Nanobody variants against a SnoaL-like domain-containing protein

The target is a SnoaL-like domain-containing protein from Actinomycetes.

Target sequence: MGTFMTDTDTAADSAVRSGSPDSAVDRVADFYGAYVDAVSDGTDDLGTELRAHYLTEDFRQRLAAWEEANHADGVLRAQDVPTRWEVRYHDSGAGHLFTTVTLTWGTGPDAGHTRLAVQSDLGTKLISDIEEG

Starting nanobody, numbered sequentially rather than by an antibody scheme: QVQLVESGGGLVQAGGSLRLSCAASGFTFLYLSMGWYRQAPGKQRELVAAISGLGYTNYADFVKGRFTISRGNAKNTVYLQMNSLSVEDTAVYYCATESVRSPGRYEFDYWGQGTQVTVSS

Folding the sequences together gives this model.
């Protein structure tokens, strides 16, 4: 009977989610995951705190201006809560990381998708810009 | 099985107020956009008000300032406060959930049975 430590098939094949605080791609994913959860609950303070933690101050000011002009959430570029999000590395250079964030709207075969171009500062790992891609 | 149940309709004199309620159940995603539509006899169903999953509101031009849409604490309930009612507001009012497959297009997949609002002069 002994040891079962070599039989990894008996471990649950549960989805595993992991990341590193030193990875700028992972920080974009951490932000979007937490942000979507926070705003879906309607907790204004948490969404604001997440922006303060993950975004540059300059970008937060530009976001507020955009949101006033557009009557929508500037992080999501939408008025609704997405059902899924995905972060994918796109490019890096000149001290910046560029990722594509894909947001899914609704469920099933007719679900909609949008893509956001997200810029991060490689030195600070803070998000410095979000644009529709 | 998504179900939408309206209540609060009835007969009211012009200038009066009513508060409509809609309770939704059977959702797998609780923060879908919801809205109120109305249909008078012989007319097409028209949007009255909508509230997005994030709480952004949209009102038809004819509503301006008279009606207020809101979402309840449970997130699966919406209300329509209707003030300064006139005879032109007489209609069956329907609660609906917006299709999130096409955000902002007001393509609703699920509808309630409707509640009658009658405004007398």
């Amino acid at each position: 009977m002994g040891t079962f430590m070599t039989d990894t098939d008996t471990a649950a094949d549960s989805a595993v989610r992991s990341g590193s605080p030193d990875s700028a791609v992972d920080r974009v994913a951490d932000f979007y995951g937490a942000y979507v959860d926070a705003v879906s609950d309607g907790t204004d303070d948490l969404g604001t705190e997440l922006r303060a933690h993950y975004l540059t101050e300059d970008f937060r000011q530009r976001l507020a201006a955009w949101e006033e002009a557009n009557h929508a959430d500037g992080v999501l570029r939408a008025q609704d809560v997405p059902t899924r999000w995905e972060v994918r590395y796109h490019d890096s250079g000149a001290g910046h990381l560029f990722t594509t964030v894909t947001l899914t709207w609704g469920t099933g075969p007719d679900a909609g998708h949008t893509r956001l171009a997200v810029q991060s500062d490689l030195g600070t790992k803070l998000i410095s810009d979000i644009e529709e891609g | 099985q998504v179900q939408l149940v309206e209540s609060g309709g009835g007969l009211v004199q012009a200038g009066g107020s009513l508060r409509l309620s809609c309770a939704a159940s059977g959702f797998t995603f609780l923060y879908l956009s919801m809205g109120w539509y109305r249909q008078a006899p012989g007319k097409q169903r028209e949007l009255v008000a909508a509230i997005s999953g994030l709480g952004y509101t949209n009102y038809a031009d004819f509503v301006k300032g008279r009606f207020t849409i809101s979402r309840g604490n449970a997130k699966n309930t919406v209300y329509l406060q209707m003030n300064s009612l006139s005879v032109e507001d007489t209609a069956v009012y329907y609660c609906a959930t917006e299709s999130v497959r096409s955000p902002g297009r007001y393509e609703f997949d699920y509808w309630g049975q409707g509640t009658q609002v009658t405004v007398s002069s």

All structures and all gains or losses in binding are computed predictions, and none has been checked by experiment.

1. The first variant carries F29W, S52Y and R105G. In the starting binder, F29 (CDR1) rests on target V81 and T83, S52 (CDR2) lies against target Q79 and hydrogen-bonds to its backbone, and R105 (CDR3) has no stable contact. The variant scores far above the start and becomes the working design. W29 has no lasting partner, Y52 meets Q79 without the hydrogen bond, and G105 grazes Q79. Binder G53 loses its bond to target D80, while binder R101 gains contact with D80 and bonds to the backbone of target V81 and P82. CDR3 may settle better, but no single substitution can be credited.

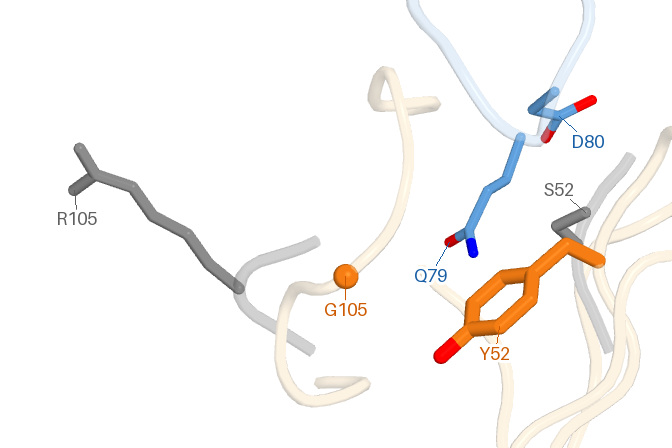
S52Y and R105G beside target Q79 and D80, with old side chains gray, new ones orange and target residues blue. In every panel, a dashed line is a polar contact in that particular model; the description keeps to bonds found in a majority of the models.

2. W29F and G104R replace a tryptophan with no stable contact and a CDR3 glycine that skims target Q79. The result is a poorer predicted binder than the working design. F29 brushes target T83 and R104 hydrogen-bonds to the backbone of target N70, but binder R101 comes off target D80. Losing either the larger ring or the flexible glycine could outweigh the new bond.

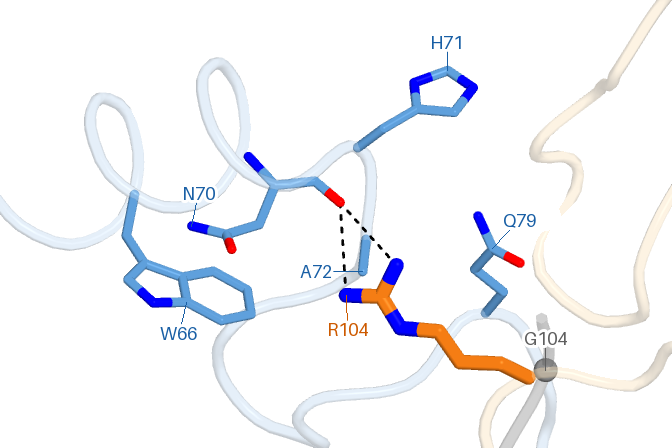
G104R with target W66, N70, H71, A72 and Q79.

3. L30R and Y52S change a CDR1 leucine at the fringe of target S40 and D41 and the tyrosine lying on target Q79. This variant scores below the working design. R30 stays peripheral, and S52 recovers the bond to the Q79 backbone. Binder R101 now leans on target V81, giving up packing against D80 and T83 and its bond to P82, which may account for the decline.

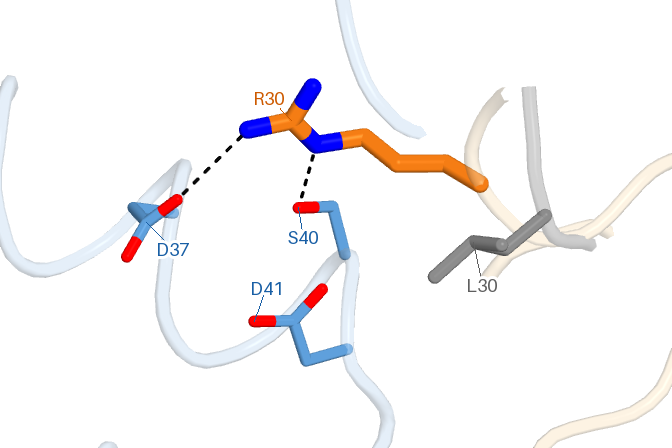
L30R near target D37, S40 and D41.

4. G53K, L54Y and Y56H all fall in CDR2. G53 and L54 form backbone hydrogen bonds with target Q79, and L54 nestles among target V39, D73, Q79, D80 and V81. Y56 covers target H71, A72, D73 and Q79, bonding to the backbone of A72 and D73. The variant is a far poorer predicted binder, with no reliable placement on the target. Added bulk at 53 and 54 plausibly crowds a closely fitted loop.

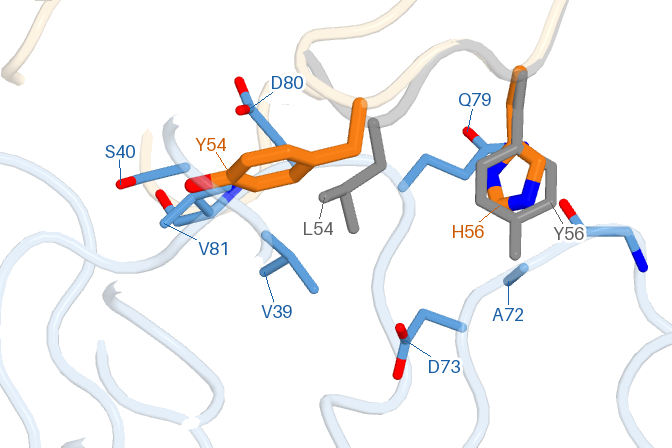
L54Y and Y56H overlaid on the working design's pose, with target V39, S40, H71, A72, D73, Q79, D80 and V81.

5. L30N and S102E alter light contacts: L30 with target S40 and D41, and S102 (CDR3) with target D80 and W105. The pair scores far below the working design. N30 has no persistent contact, while E102 remains at the edge of D80 and W105. These small changes do not explain so large a drop, though a new carboxylate near D80 could be repelled.

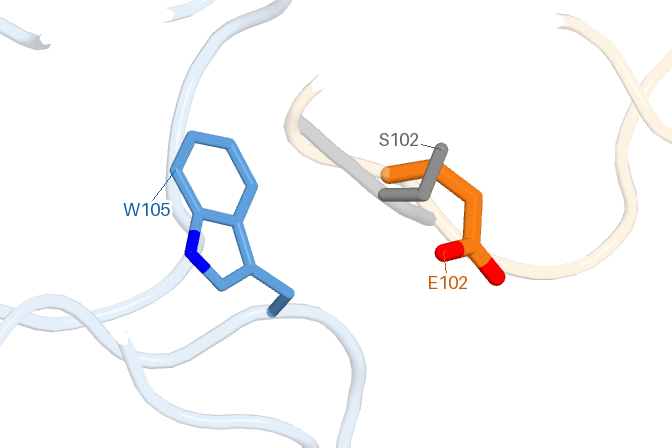
S102E beside target W105.

6. Y56Q replaces the tyrosine on the target's H71–D73 loop, and P103F replaces a CDR3 proline that sits against target A78 and W105 and pairs with the Q79 backbone. A far poorer predicted binder results. Its position is too uncertain to assign contacts. Glutamine lacks tyrosine's flat ring and phenylalanine lacks proline's backbone restraint, so either loop may lose its fit.

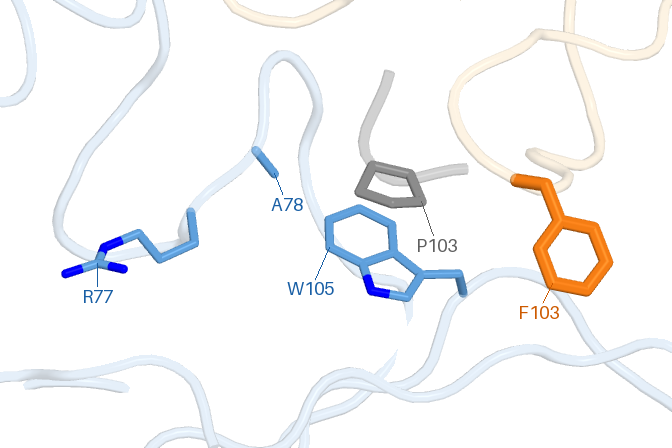
P103F overlaid on the working design's pose, with target R77, A78 and W105.

7. This variant combines Y31F, Y52W and G53N. Y31 (CDR1) contacts target D41 and G42, while Y52 and the G53 backbone engage target Q79. It scores far below the working design and yields no dependable complex. Larger residues at 52 and 53 might obstruct the backbone pairing with Q79, although the missing hydroxyl at 31 could also matter.

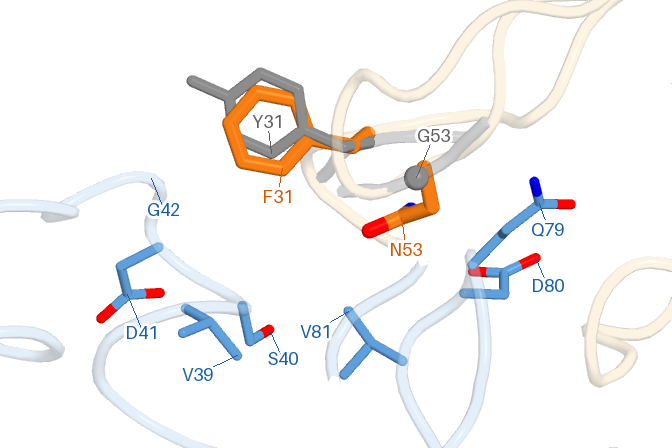
Y31F and G53N with target V39, S40, D41, G42, Q79, D80 and V81.

8. R101F and P103M put hydrophobic side chains into CDR3. R101 lies along target D80 and T83 and bonds to the V81 and P82 backbone; P103 meets target A78, Q79 and W105. The variant is a much poorer predicted binder, and its binding mode is unresolved. Extra nonpolar surface apparently cannot make up for a change in loop shape or polar contacts.

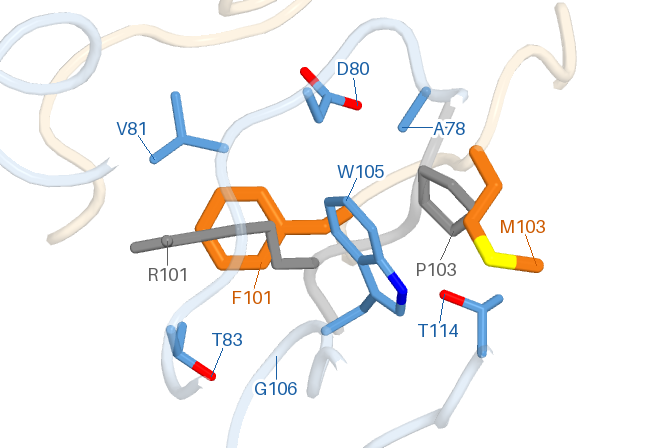
R101F and P103M with target A78, D80, V81, T83, W105, G106 and T114.

9. Y56H, E98K and P103N come together. Y56 holds the target's H71–D73 loop, E98 (CDR3) sits near the like-charged target D80, and P103 rests on target W105. The combination scores far below the working design, without a trustworthy docked structure. Lysine should in principle ease repulsion from D80, but any benefit may be swamped by losing the tyrosine and proline.

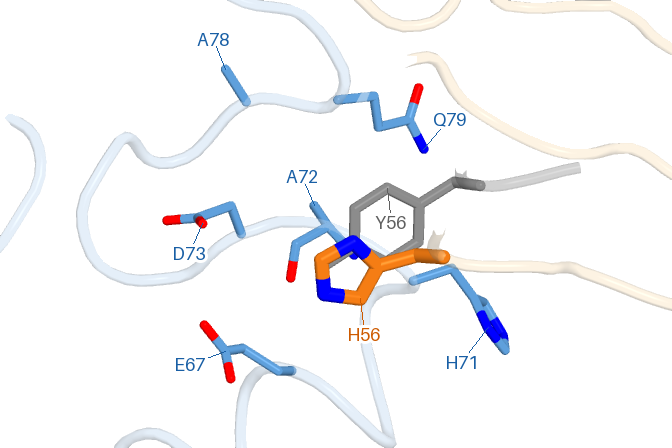
Y56H with target E67, H71, A72, D73, A78 and Q79.

10. G53R, R101L and P103Y replace the glycine paired with target Q79, the arginine spanning target D80 to T83, and the proline on target W105. This is a far poorer predicted binder. No new contacts can be read with confidence. Since binder positions 53 and 103 both bond to the Q79 backbone, bulky replacements could disturb that anchor from both loops.

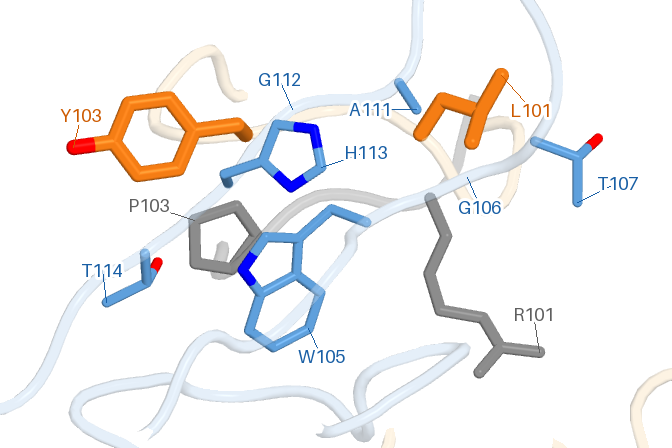
P103Y and R101L overlaid on the working design's pose, with target W105, G106, T107, A111, G112, H113 and T114.

11. Y56S shortens the side chain covering target H71, A72, D73 and Q79, and G105Q adds one where the binder only skims Q79. The variant scores far below the working design and finds no well-defined position. Serine is probably too short to reproduce the tyrosine's packing and hydrogen bonds, though G105Q may share the blame.

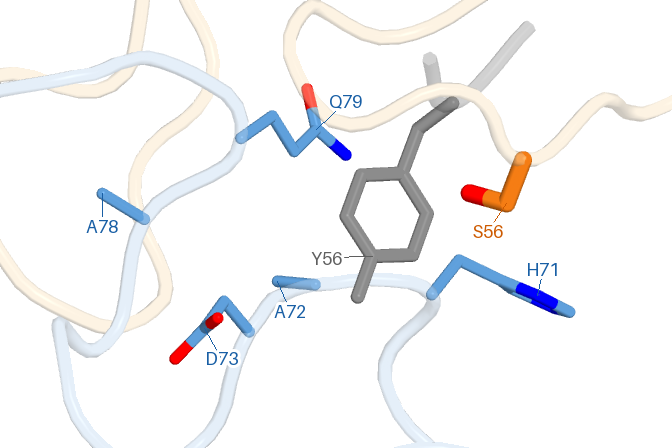
Y56S with target H71, A72, D73, A78 and Q79.

12. L30I and L54I exchange leucines for their isomer, one at the margin of target S40 and D41, the other among target V39, D73 and Q79–V81. The outcome is a far poorer predicted binder with an uncertain pose. Isoleucine branches closer to the backbone, which may fit badly at the tightly surrounded position 54. If so, shape matters there as well as hydrophobicity.

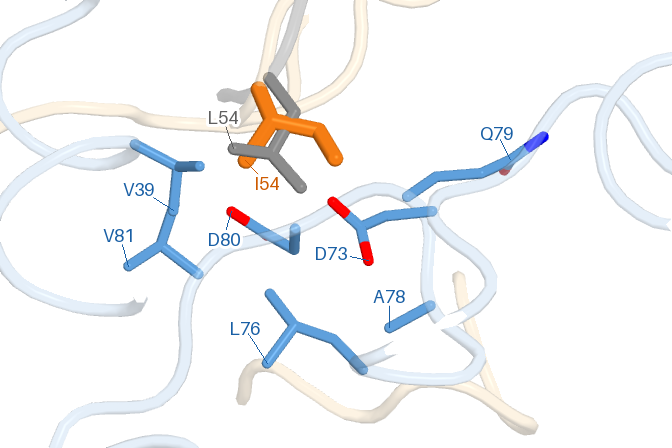
L54I with target V39, D73, L76, A78, Q79, D80 and V81.

13. L54S and V100Q make nonpolar positions polar. L54 contacts target V39, V81 and their neighbors, while V100 (CDR3) lightly touches target W105 and G106. The variant scores far below the working design and cannot be placed reliably. Loss of the leucine's hydrophobic packing seems the likelier cause, but the substitutions are not tested apart.

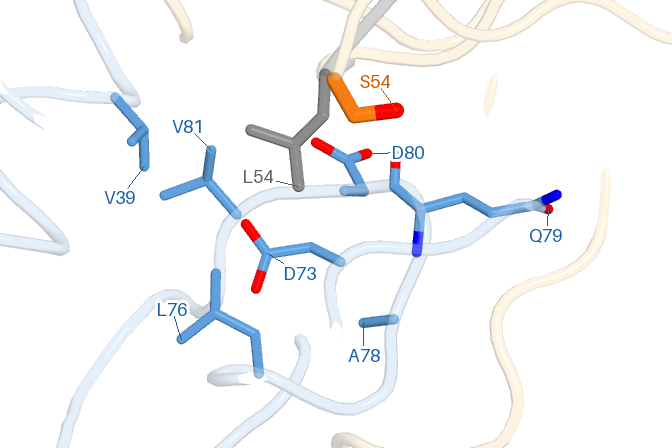
L54S overlaid on the working design's pose, with target V39, D73, L76, A78, Q79, D80 and V81.

14. S33R and S102E introduce opposite charges. S33 (CDR1) hydrogen-bonds to target D80, and S102 brushes target D80 and W105. The variant is a poorer predicted binder. It sits differently on the target, with R33 merely grazing D80 and E102 making no stable contact. Binder Y52 and G53 gain contacts with D80 and binder E98 moves away from it, but R101 loses its hold on D80 and the V81 backbone. Arginine may be too long for the space serine occupies, despite its complementary charge.

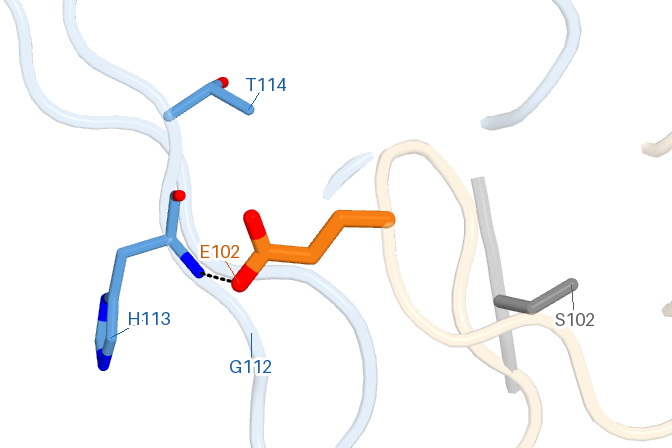
S102E with target G112, H113 and T114, the earlier binder overlaid on the variant's pose.

15. L30S, Y52S and Y106G each shrink a side chain. L30 borders target S40 and D41, Y52 lies on target Q79, and Y106 (CDR3) has no consistent target contact. Together they score far below the working design, leaving the complex poorly defined. The old contacts offer little explanation; perhaps Y106 supports a CDR3 conformation that glycine loosens.

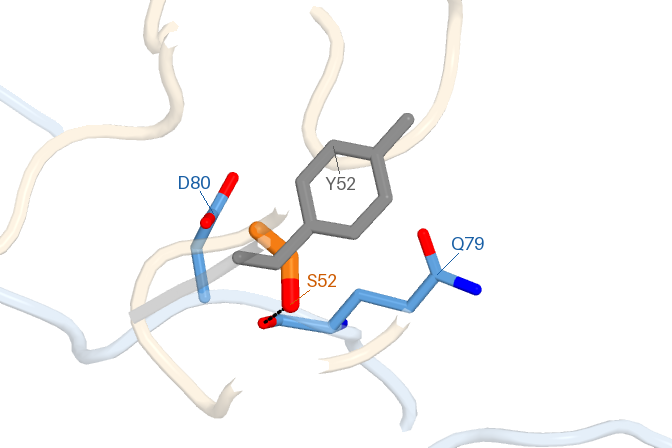
Y52S beside target Q79 and D80.

16. Y31H, L54K and S102I span all the CDRs. Y31 meets target D41 and G42, L54 fills the patch around target V39 and V81, and S102 skirts target D80 and W105. The variant is a far poorer predicted binder and has no credible pose. Burying a charged lysine against the valines is a plausible cost, though not an isolated one.

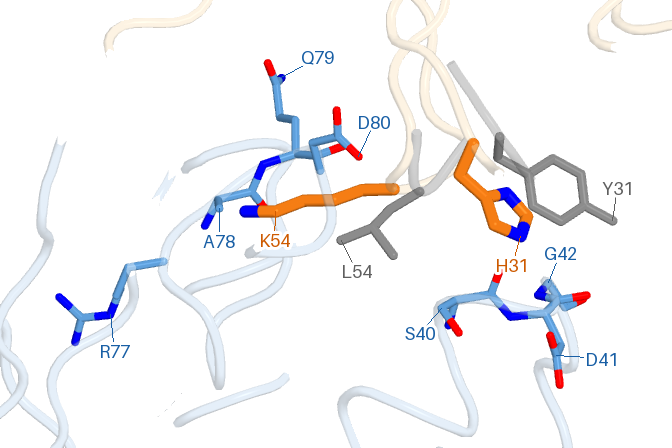
L54K and Y31H overlaid on the working design's pose, with target S40, D41, G42, R77, A78, Q79 and D80.

17. Y52S and R101P replace the tyrosine on target Q79 and the arginine that contacts target D80 and T83 and bonds to the V81 and P82 backbone. The variant scores above the working design, and both substitutions are carried forward. S52 bonds to the Q79 backbone, while P101 keeps the D80 and T83 packing without arginine's hydrogen bonds. Binder W29 now reaches target T83 and T107, and binder G53 regains its bond to D80, although P103 leaves target A78. Proline may stiffen CDR3 in a suitable shape. Y52S also appears in variants 3 and 15, so its company seems to matter.

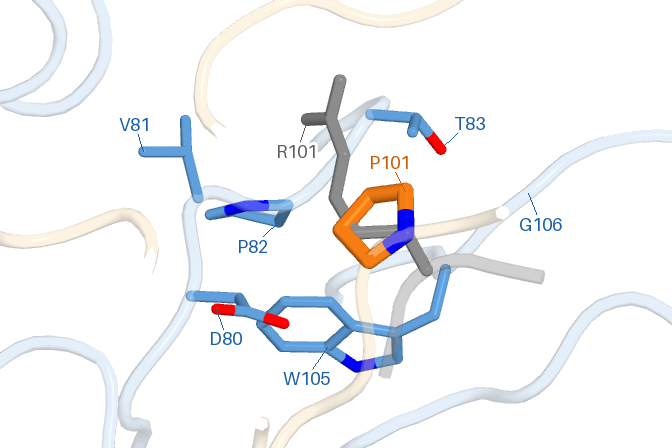
R101P with target D80, V81, P82, T83, W105 and G106.

18. L30R and S102L are made on the new working design, where L30 has no stable contact and the S102 backbone bonds to target D80. The variant is a poorer predicted binder. R30 forms salt bridges with target D37 and D41 and hydrogen-bonds to S40, and L102 keeps the backbone bond. However, binder W29 loses target T107 and binder Y106 loses target Q79. The attractive new charge pairs may come at the expense of fit elsewhere.

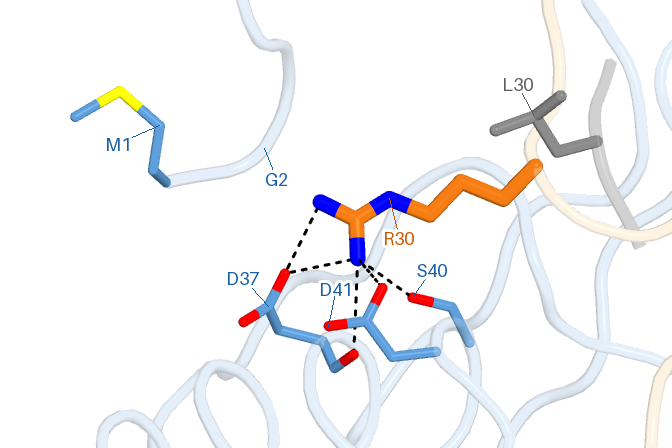
L30R with target M1, G2, D37, S40 and D41.

The best design overall is variant 17, a far better predicted binder than the start, with a confidently modelled interface. It carries F29W, R101P and R105G, with position 52 back at serine.

Final sequence: QVQLVESGGGLVQAGGSLRLSCAASGFTWLYLSMGWYRQAPGKQRELVAAISGLGYTNYADFVKGRFTISRGNAKNTVYLQMNSLSVEDTAVYYCATESVPSPGGYEFDYWGQGTQVTVSS

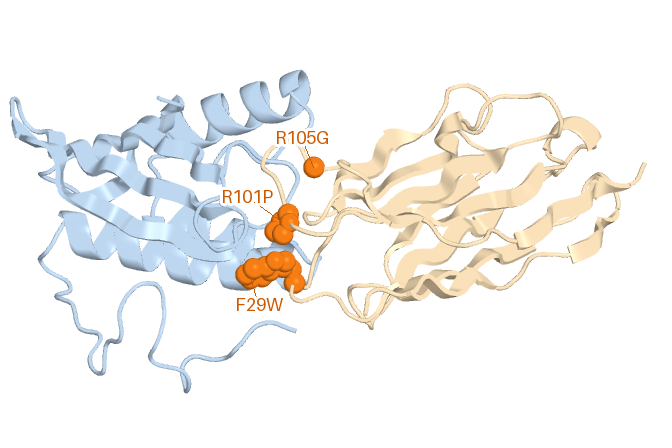
The final complex, with the target pale blue, the binder pale orange and side chains that differ from the start as orange spheres.

The predictions favor a binder that grips the target's Q79–V81 loop with both CDR2 and CDR3. Binder S52, G53, L54 and P103 hydrogen-bond to the Q79 backbone, and Y106 also engages Q79, while S33 and the backbones of G53 and S102 bond to target D80. This arrangement appears to suit small residues at 33, 53 and 102, leucine at 54 against target V39, L76 and V81, and tyrosine at 56 across target H71–D73. In CDR3, the preferred pattern is proline at 101 against target D80 and T83, proline at 103 against target W105, and glycines at 104 and 105. Tryptophan at binder position 29 extends the interface to target T83, G106 and T107.

The predictions disfavor variants that enlarge binder G53, replace L54, Y56 or P103, or put glutamate at 102. Arginine at 30 or 33 brings no predicted gain in the combinations tried, despite acidic target residues nearby. Because every variant changes several positions, each of these preferences is an inference from combinations.